# Notebook: a nanobody on the CULT domain-containing protein

The surface that the binder covers is mixed. Oily side chains from strands and loops lie beside charged ones, with stretches of exposed backbone between them. It belongs to the CULT domain-containing protein from Gammaproteobacteria.

Target sequence: MDYLDKKPPSPPPDTVERWLPDLADPLTDTQAGPEVIDGEPQVRCRACLNQLTSSSELIPVEGVCQHFFTNPEGIGFDLQTYLRVPGVELGGSPTEYFSWFPGFAWQHAFCRRCHGQMGWYFSCDGEAGFFGLITDRLLLD

Starting binder, a nanobody: QVQLQESGGGLVQAGGSLRLSCAASGSPIKSYVVTWYRQAPGKQREWVATMFLLGKPNYASSVEGRFTLSRDNAKNTVYLQMNSLKPEDTAVYYCNLSDVWDRYWGQGTQVTVSS

In silico complex, binder last:
Amino acid sequence: MDYLDKKPPSPPPDTVERWLPDLADPLTDTQAGPEVIDGEPQVRCRACLNQLTSSSELIPVEGVCQHFFTNPEGIGFDLQTYLRVPGVELGGSPTEYFSWFPGFAWQHAFCRRCHGQMGWYFSCDGEAGFFGLITDRLLLD
Amino acid sequence: QVQLQESGGGLVQAGGSLRLSCAASGSPIKSYVVTWYRQAPGKQREWVATMFLLGKPNYASSVEGRFTLSRDNAKNTVYLQMNSLKPEDTAVYYCNLSDVWDRYWGQGTQVTVSS
């Protein structure tokens, strides 16, 4: 829980372990909405091609879908904001320490398949929020 | 589990107003991100507005200044106030509640704006 860095940490080391989980996805069916019309671009992990989310999940936060932030080490992150990203798993407990979005705590978000960091999940008071995904780690269909 | 009932759609003249309601049961609406989408025949679903627990709602540029998203936690109901309606706003409007993993949809309510 505790961390020395007062900003979201740098990406994990560039080690991608090839891990092929059982095809059974722990994320089962979500509540069905209207069918998405064919042609919706998919968003995948660039390193392992795991499907992370759909472009239909892209949403503005503070009026824009694209955000640029710099961590304490001077590393810049270009983020796209998404409502849901079923292809990631969250790490750690939420913390507001050096959050880029005031009032939102953050957790690391990792690809479920290769475990590379894809971005962060930002939540408020333990309630649902949004994902910021690191754009250059994504592959858009 | 979570169930949504939309209401308030209908036929209205251009320039008119409608208020859509989305009543939720099964869980408090504050636990979810609230989103409205709309879909016209033959088109892809279009994002309209989103409200997080904190902050001002976010709106698509096509509706900003005309639509207002709000909620009443005591009634467990979400509202979309639509003013200055245009024929281009004609669509089925869907209320959506989402958390980190799951989404819940209503059945949709038709809005038709005549010239």

Numbering runs sequentially along each chain. Structures and outcomes alike are computed by a prediction model, not measured, and real binding may differ.

In the starting model, the binder's CDR2 residue F52 lay against the target's I59, V61, F104, G129 and F130. From CDR3, V100 met the target's Y121 and F131, while W101 covered L90 and its backbone hydrogen-bonded to R84. Charge pairs joined binder K30 to target E127 and binder R103 to target E57.

Each trial modified the reference, meaning the best design so far, which was replaced only when a variant was predicted to do better.

## Trial 1: T50A+Y104F

One change fell in CDR2 (T50A) and one in CDR3 (Y104F). The variant was far less likely to bind, by the model, and the reference stayed. T50 had only grazed the target's I59, and Y104 had no lasting contact with the target. No dependable placement emerged for the variant, so its contacts cannot be read. The old contacts do not explain so large a drop.

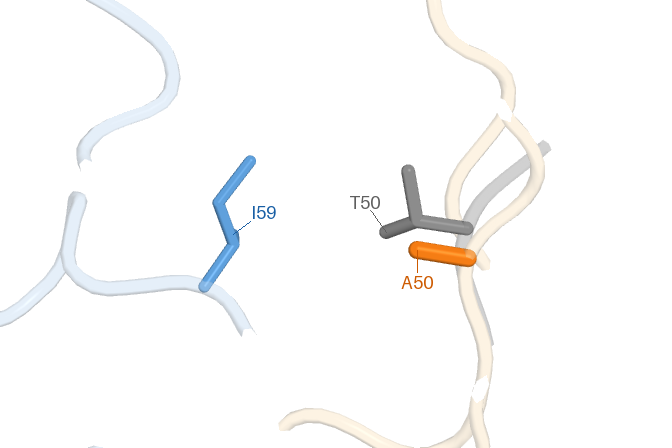
Close-up of T50A beside the target's I59, with the old side chain gray, the new one orange and the target's residues blue. Only one of the repeated predictions is pictured each time, with dashes for its possible hydrogen bonds; the discussion ignores those that don't recur across predictions.

## Trial 2: L54N+N58D+V100A

Two changes sat in CDR2 and V100A in CDR3. Computed binding went up by a large margin, and all three were carried into the new reference. N54 still touched the target's C124 and exchanged G103 for F104. D58 kept a side-chain hydrogen bond to the backbone of target E62, but lost the one to G63 and the contact with P60. A100 still met target Y121 and F131, and its backbone now paired with that of V85. The smaller alanine may have allowed this closer approach, though the trial cannot separate the three changes.

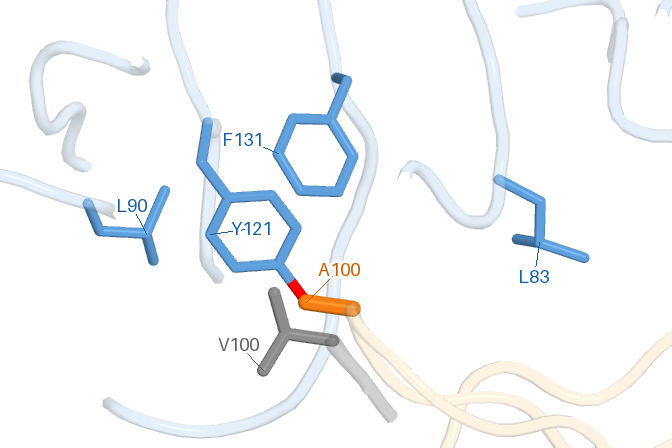
Close-up of V100A with the target's L83, L90, Y121 and F131.

## Trial 3: K30W+F52Q+W101F

These changes touched all three CDRs. The variant was far less likely to bind, by the model, so the reference was kept. Binder K30 had merely brushed target E127. F52 had lain on the target's V61, F104, G129 and F130, and W101 on V85, V88, L90 and F131, with a backbone hydrogen bond to R84. The model found no reliable arrangement to replace these. Polar glutamine is probably a poor match for the oily surface under F52, but its share of the loss is unknown.

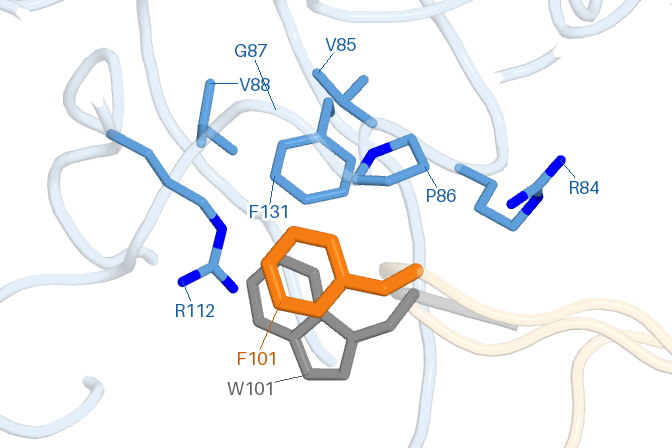
Close-up of W101F, laid onto the earlier design's pose, with the target's R84, V85, P86, G87, V88, R112 and F131.

## Trial 4: L53R+S98M+D99Y

L53R was in CDR2, the other two changes in CDR3. Computed binding went down sharply, and none was kept. In the reference, binder L53 touched target C124 and E127, S98 touched L83, and D99 skimmed L83, R84, Y121 and A128. The variant's position could not be predicted with confidence. Arginine's charge is opposite to that of E127, so charge alone does not account for the result. All three new side chains are larger, and crowding is one possible reason.

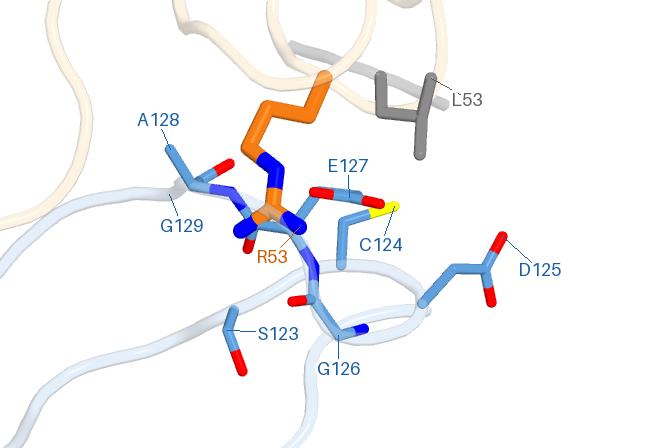
Close-up of L53R, laid onto the earlier design's pose, with the target's S123, C124, D125, G126, E127, A128 and G129.

## Trial 5: S31T+S98F

Here CDR1 received S31T and CDR3 received S98F. By the model, the pair was much less likely to bind than the reference, which stood. Binder S31 had hydrogen-bonded to target E127, and S98 had rested on L83. What replaced those contacts is unknown, since the predicted placement was unreliable. Both changes added bulk at points of contact, which may have crowded the interface; the trial does not show which mattered more.

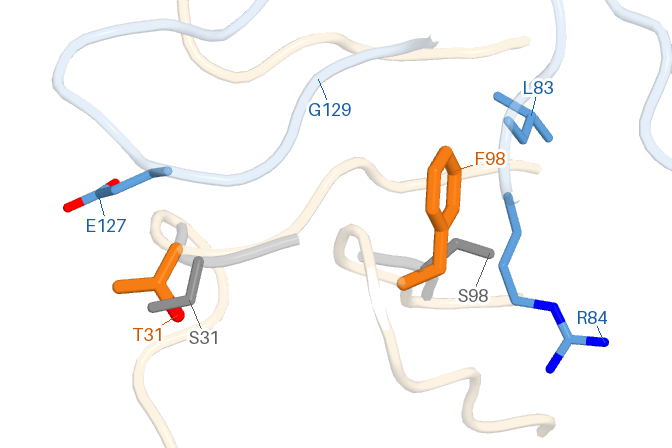
Close-up of S98F and S31T with the target's L83, R84, E127 and G129.

## Trial 6: D58F+W101T

D58F altered CDR2 and W101T altered CDR3. Computed binding fell steeply, leaving the reference in place. The side chain of binder D58 had hydrogen-bonded to the backbone of target E62, while W101 had covered V85, V88, L90 and F131 and used its backbone to bond R84. The variant gave no trustworthy pose. Phenylalanine's side chain cannot form a hydrogen bond like aspartate's, which may have contributed alongside the loss of tryptophan.

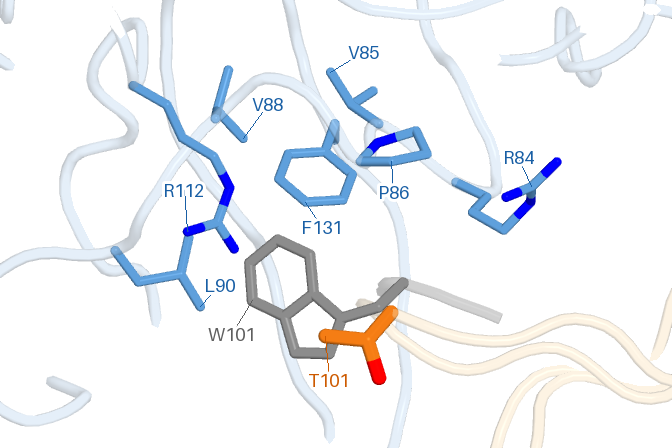
Close-up of W101T, laid onto the earlier design's pose, with the target's R84, V85, P86, V88, L90, R112 and F131.

## Trial 7: N54W+D58Y+R103W

Two CDR2 positions and one in CDR3 became aromatic. The result was far less likely to bind, by the model, and the reference held. Binder N54 had touched target F104 and C124, and D58 had bonded to the backbone of E62. R103 had formed a salt bridge with E57 while sitting near the like-charged R84. Tryptophan cannot keep that salt bridge, but the new contacts remain unknown because the pose was uncertain. Three bulky aromatics may simply have been too large for these places.

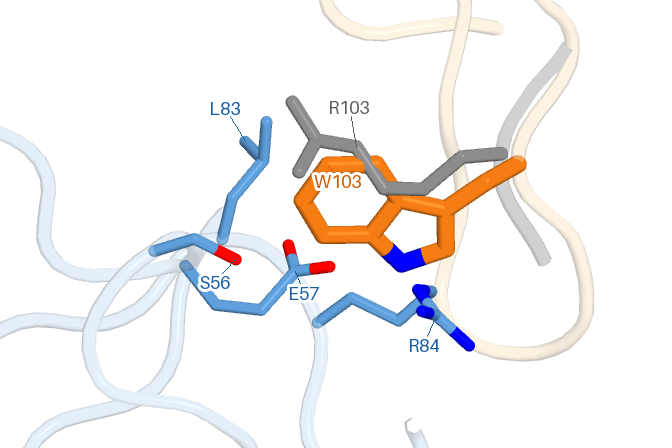
Close-up of R103W, laid onto the earlier design's pose, with the target's S56, E57, L83 and R84.

## Trial 8: L53N+P57A+D99T

CDR2 took L53N and P57A, and CDR3 took D99T. Computed binding went up plainly, and the three changes joined the reference. N53 kept its contact with target E127 but gave up C124. Position 57 had no lasting contact before or after. T99 settled against target A128. Nearby, binder K56 gained a hydrogen bond to the backbone of target P102, and D58 gained one to that of G63. These extra bonds may have helped, but no single change can be credited.

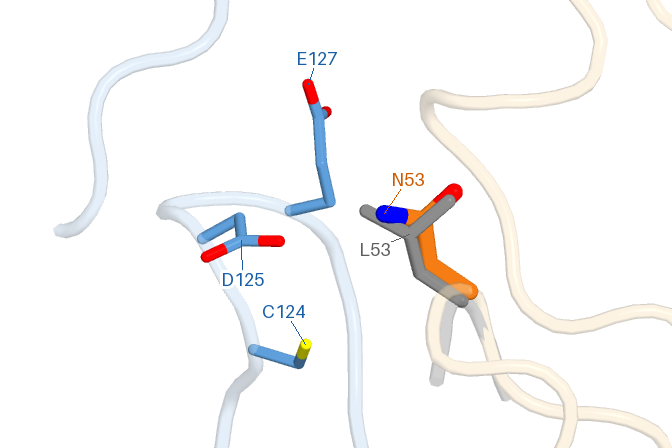
Close-up of L53N, with the old binder laid onto the new pose, beside the target's C124, D125 and E127.

## Trial 9: F52L+N96S

F52L lay in CDR2 and N96S in CDR3. Computed binding was essentially unchanged, so neither change was adopted. L52 still met the target's F104 and F130, swapping G129 for V61. N96 had grazed L83; S96 had no steady contact. The pose shifted: binder N53 gained a hydrogen bond to the backbone of target A128, while K56 lost its bond to P102. Leucine is also nonpolar, which may be why it could stand in for phenylalanine here.

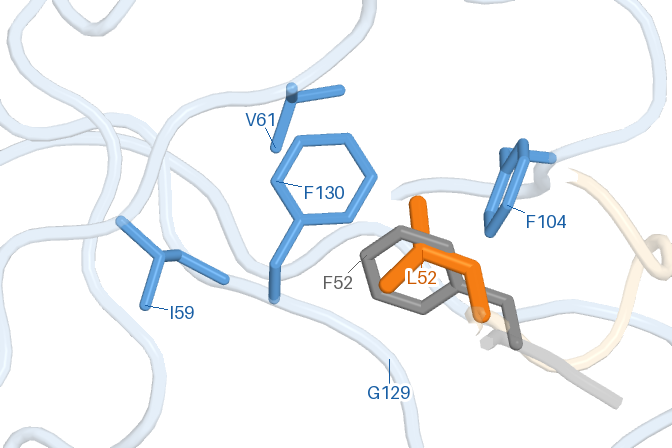
Close-up of F52L with the target's I59, V61, F104, G129 and F130.

## Trial 10: N53P+R103D

One change was in CDR2 and the other, in CDR3, reversed a charge. The variant was more likely to bind, by the model, and both changes entered the reference. P53 touched target C124, E127 and A128, where N53 had met only E127. R103 had paired with target E57 near R84; D103 instead paired with R84 near E57. The pose also moved, bringing a backbone pairing between binder S31 and target A128, and contacts from binder Q39 to P34 and the backbone of E35. Since the charge reversal traded one attraction for another, the added contacts are a plausible source of the gain.

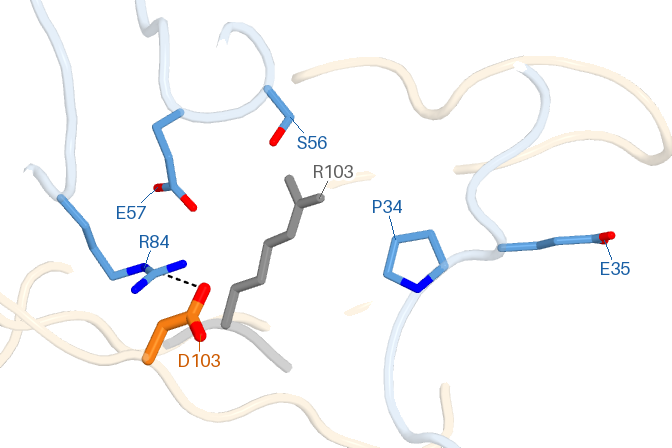
Close-up of R103D with the target's P34, E35, S56, E57 and R84.

## Trial 11: T99D+W101R

Both changes were in CDR3. Computed binding stayed about level, and the reference was retained. D99 skimmed the same target residues as T99: L83, R84, Y121 and A128. W101 had covered R18, V85, V88, L90 and F131; R101 lost that coverage and sat near the like-charged R112. Its backbone hydrogen bond to target R84 survived, which may have helped hold the loop, though the contacts do not fully explain the steady result.

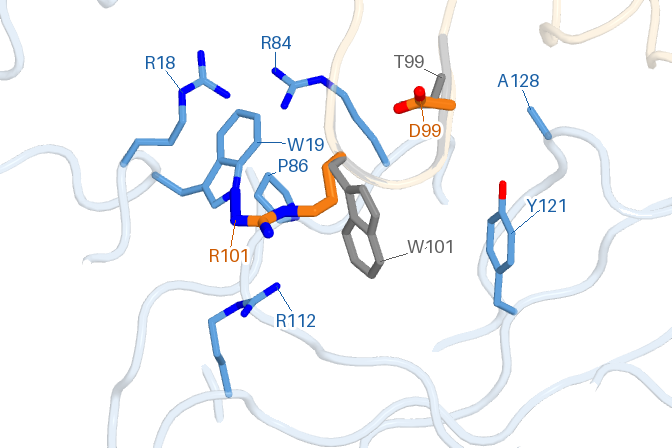
Close-up of W101R and T99D with the target's R18, W19, R84, P86, R112, Y121 and A128.

## Trial 12: S31N+P53R+A100P

One change fell in each CDR. Computed binding dropped heavily, and the reference remained. Binder S31 had bonded to target E127 and paired with the backbone of A128; P53 had touched C124, E127 and A128. A100 had paired backbone to backbone with V85. The model offered no firm pose for the variant. Proline restricts backbone hydrogen bonding, so P100 may have disturbed the pairing with V85, but the other changes could also have contributed.

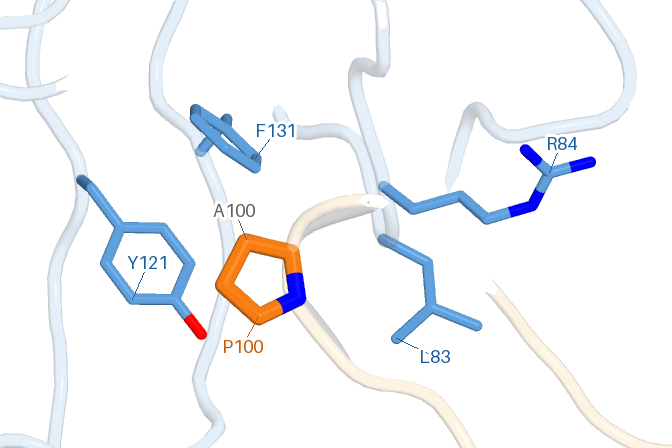
Close-up of A100P with the target's L83, R84, Y121 and F131.

## Trial 13: N54Y+A100L

CDR2 and CDR3 each gained a larger side chain. The variant was far less likely to bind, by the model, and was set aside. Binder N54 had touched target C124, while A100 had met Y121 and F131 and paired with the backbone of V85. The new arrangement could not be resolved. Added bulk at both close contacts is a reasonable suspect, without showing which change did more.

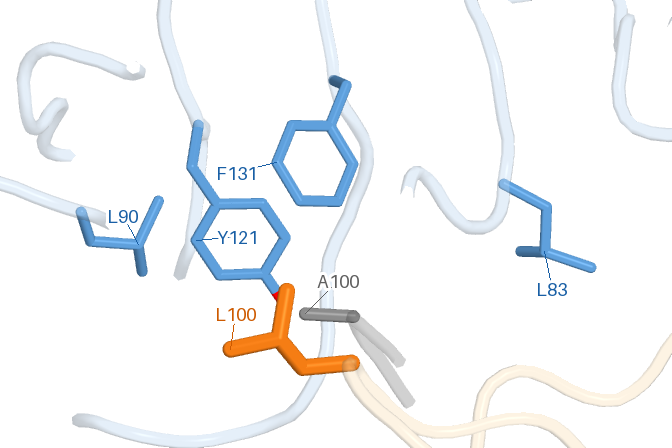
Close-up of A100L with the target's L83, L90, Y121 and F131.

## Trial 14: S31R+D103A+Y104E

S31R was in CDR1, the other two in CDR3. Computed binding barely differed from the reference, which was kept. R31 lay against target E127 and retained the backbone pairing with A128, without the serine's side-chain hydrogen bond. A103 still touched R84 but lost the salt bridge. Position 104 had no steady contact either way. Alanine removed both the attraction to R84 and the like charge near E57, effects that may have offset each other.

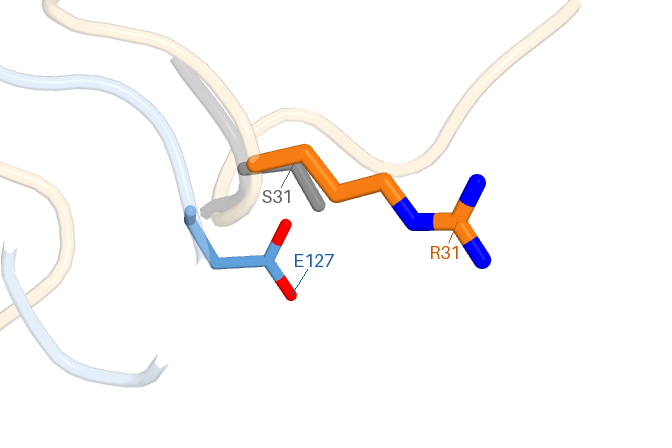
Close-up of S31R with the target's E127.

## Trial 15: T35F+W101E

T35F altered CDR1 and W101E altered CDR3. Computed binding went down greatly, so the reference did not change. F35 gained contact with target I59 and L83, but E101 only grazed R84, losing both the tryptophan's broad coverage and the backbone hydrogen bond. The pose shifted, and binder Q39 lost its contacts with P34 and E35. Loss of the backbone bond to R84, which W101R had kept, may be part of the reason.

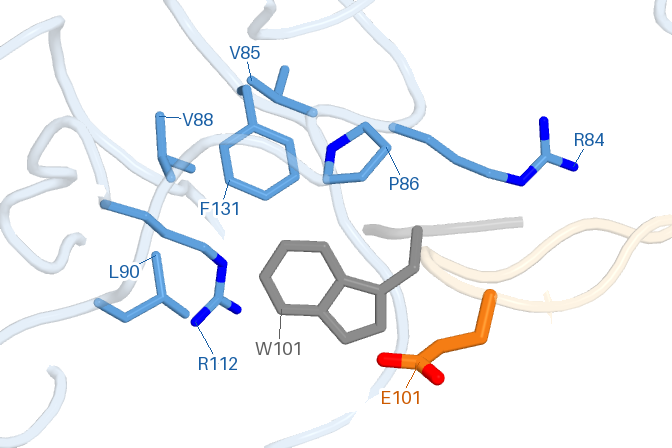
Close-up of W101E with the target's R84, V85, P86, V88, L90, R112 and F131.

## Trial 16: K30S+V34T+D58Y

Two changes were in CDR1 and D58Y was in CDR2. The variant was much less likely to bind, by the model, and the reference stood. Position 30 grazed target E127 before and after, and position 34 had no lasting contact in either case. Y58 lay on V61 and E62 but lost aspartate's hydrogen bond to the backbone of E62. Binder Q39 again lost P34 and E35 as the pose moved. The larger tyrosine may have forced part of that shift.

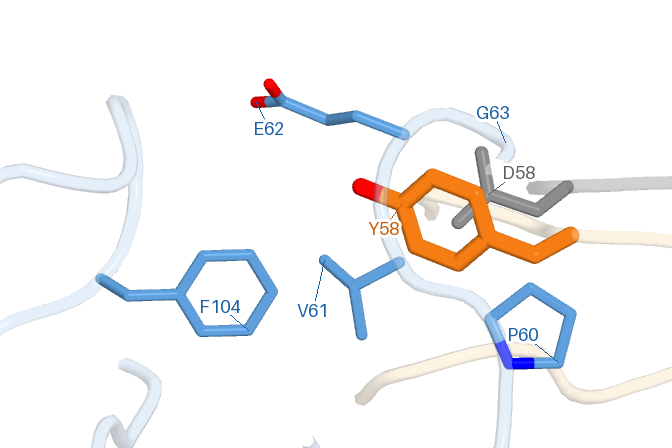
Close-up of D58Y with the target's P60, V61, E62, G63 and F104.

## Trial 17: F52V+T99L+D102I

F52V was in CDR2, the other changes in CDR3. Computed binding fell by a wide margin, and nothing was carried forward. Binder F52 had covered target F104 and F130, T99 had skimmed L83, R84, Y121 and A128, and D102 had come near R84. No settled pose was available for comparison. Valine offers less oily surface than phenylalanine or leucine, a possible weakness, though the three changes were not tested apart.

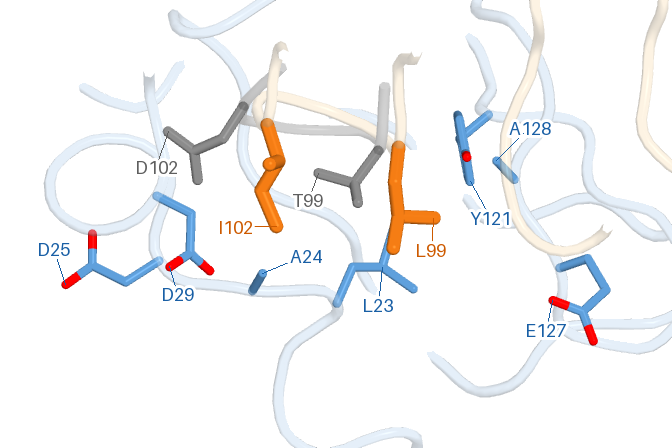
Close-up of D102I and T99L with the target's L23, A24, D25, D29, Y121, E127 and A128.

## The overall best design

The best design was the reference set in trial 10. It carried L53P, L54N, P57A, N58D, D99T, V100A and R103D, and was predicted to bind far better than the start.

Final binder: QVQLQESGGGLVQAGGSLRLSCAASGSPIKSYVVTWYRQAPGKQREWVATMFPNGKADYASSVEGRFTLSRDNAKNTVYLQMNSLKPEDTAVYYCNLSTAWDDYWGQGTQVTVSS

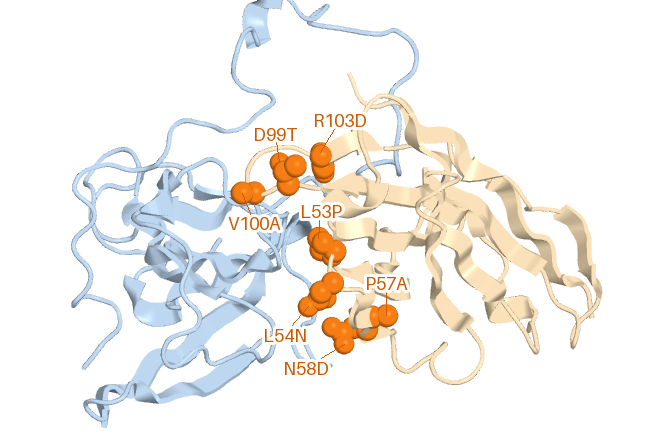
The whole final complex, with the target pale blue, the binder pale orange and the side chains that differ from the start shown as orange spheres.

## What this target wants from a binder

The predictions favor a small residue at binder position 100, where alanine meets target Y121 and F131 and pairs with the backbone of V85. Leucine and proline there appeared only in variants that fell sharply. Next to it, W101 covers an oily patch and its backbone bonds to R84. Tryptophan is a sound choice but not a proven necessity, since arginine held level while phenylalanine, threonine and glutamate came with large losses.

In CDR2, position 52 calls for a large oily side chain facing F104 and F130: phenylalanine or leucine, rather than glutamine or valine. Proline suits position 53, where arginine twice accompanied steep drops. Asparagine at 54 and aspartate at 58 are favored over bulky aromatics, with D58 bonding to the backbone of E62.

Position 103 lies between E57 and R84 and is more forgiving: aspartate and alanine scored alike in context, and arginine served earlier designs, but tryptophan came with a large loss. Small serine is the safer choice at 98, and at 99 aspartate and threonine look interchangeable. At 31, serine or arginine can face E127.

The framework matters too, since Q39's contacts with P34 and E35 vanished in two weakened variants. Most losses came from combined changes, so these cautions are leads to test one at a time.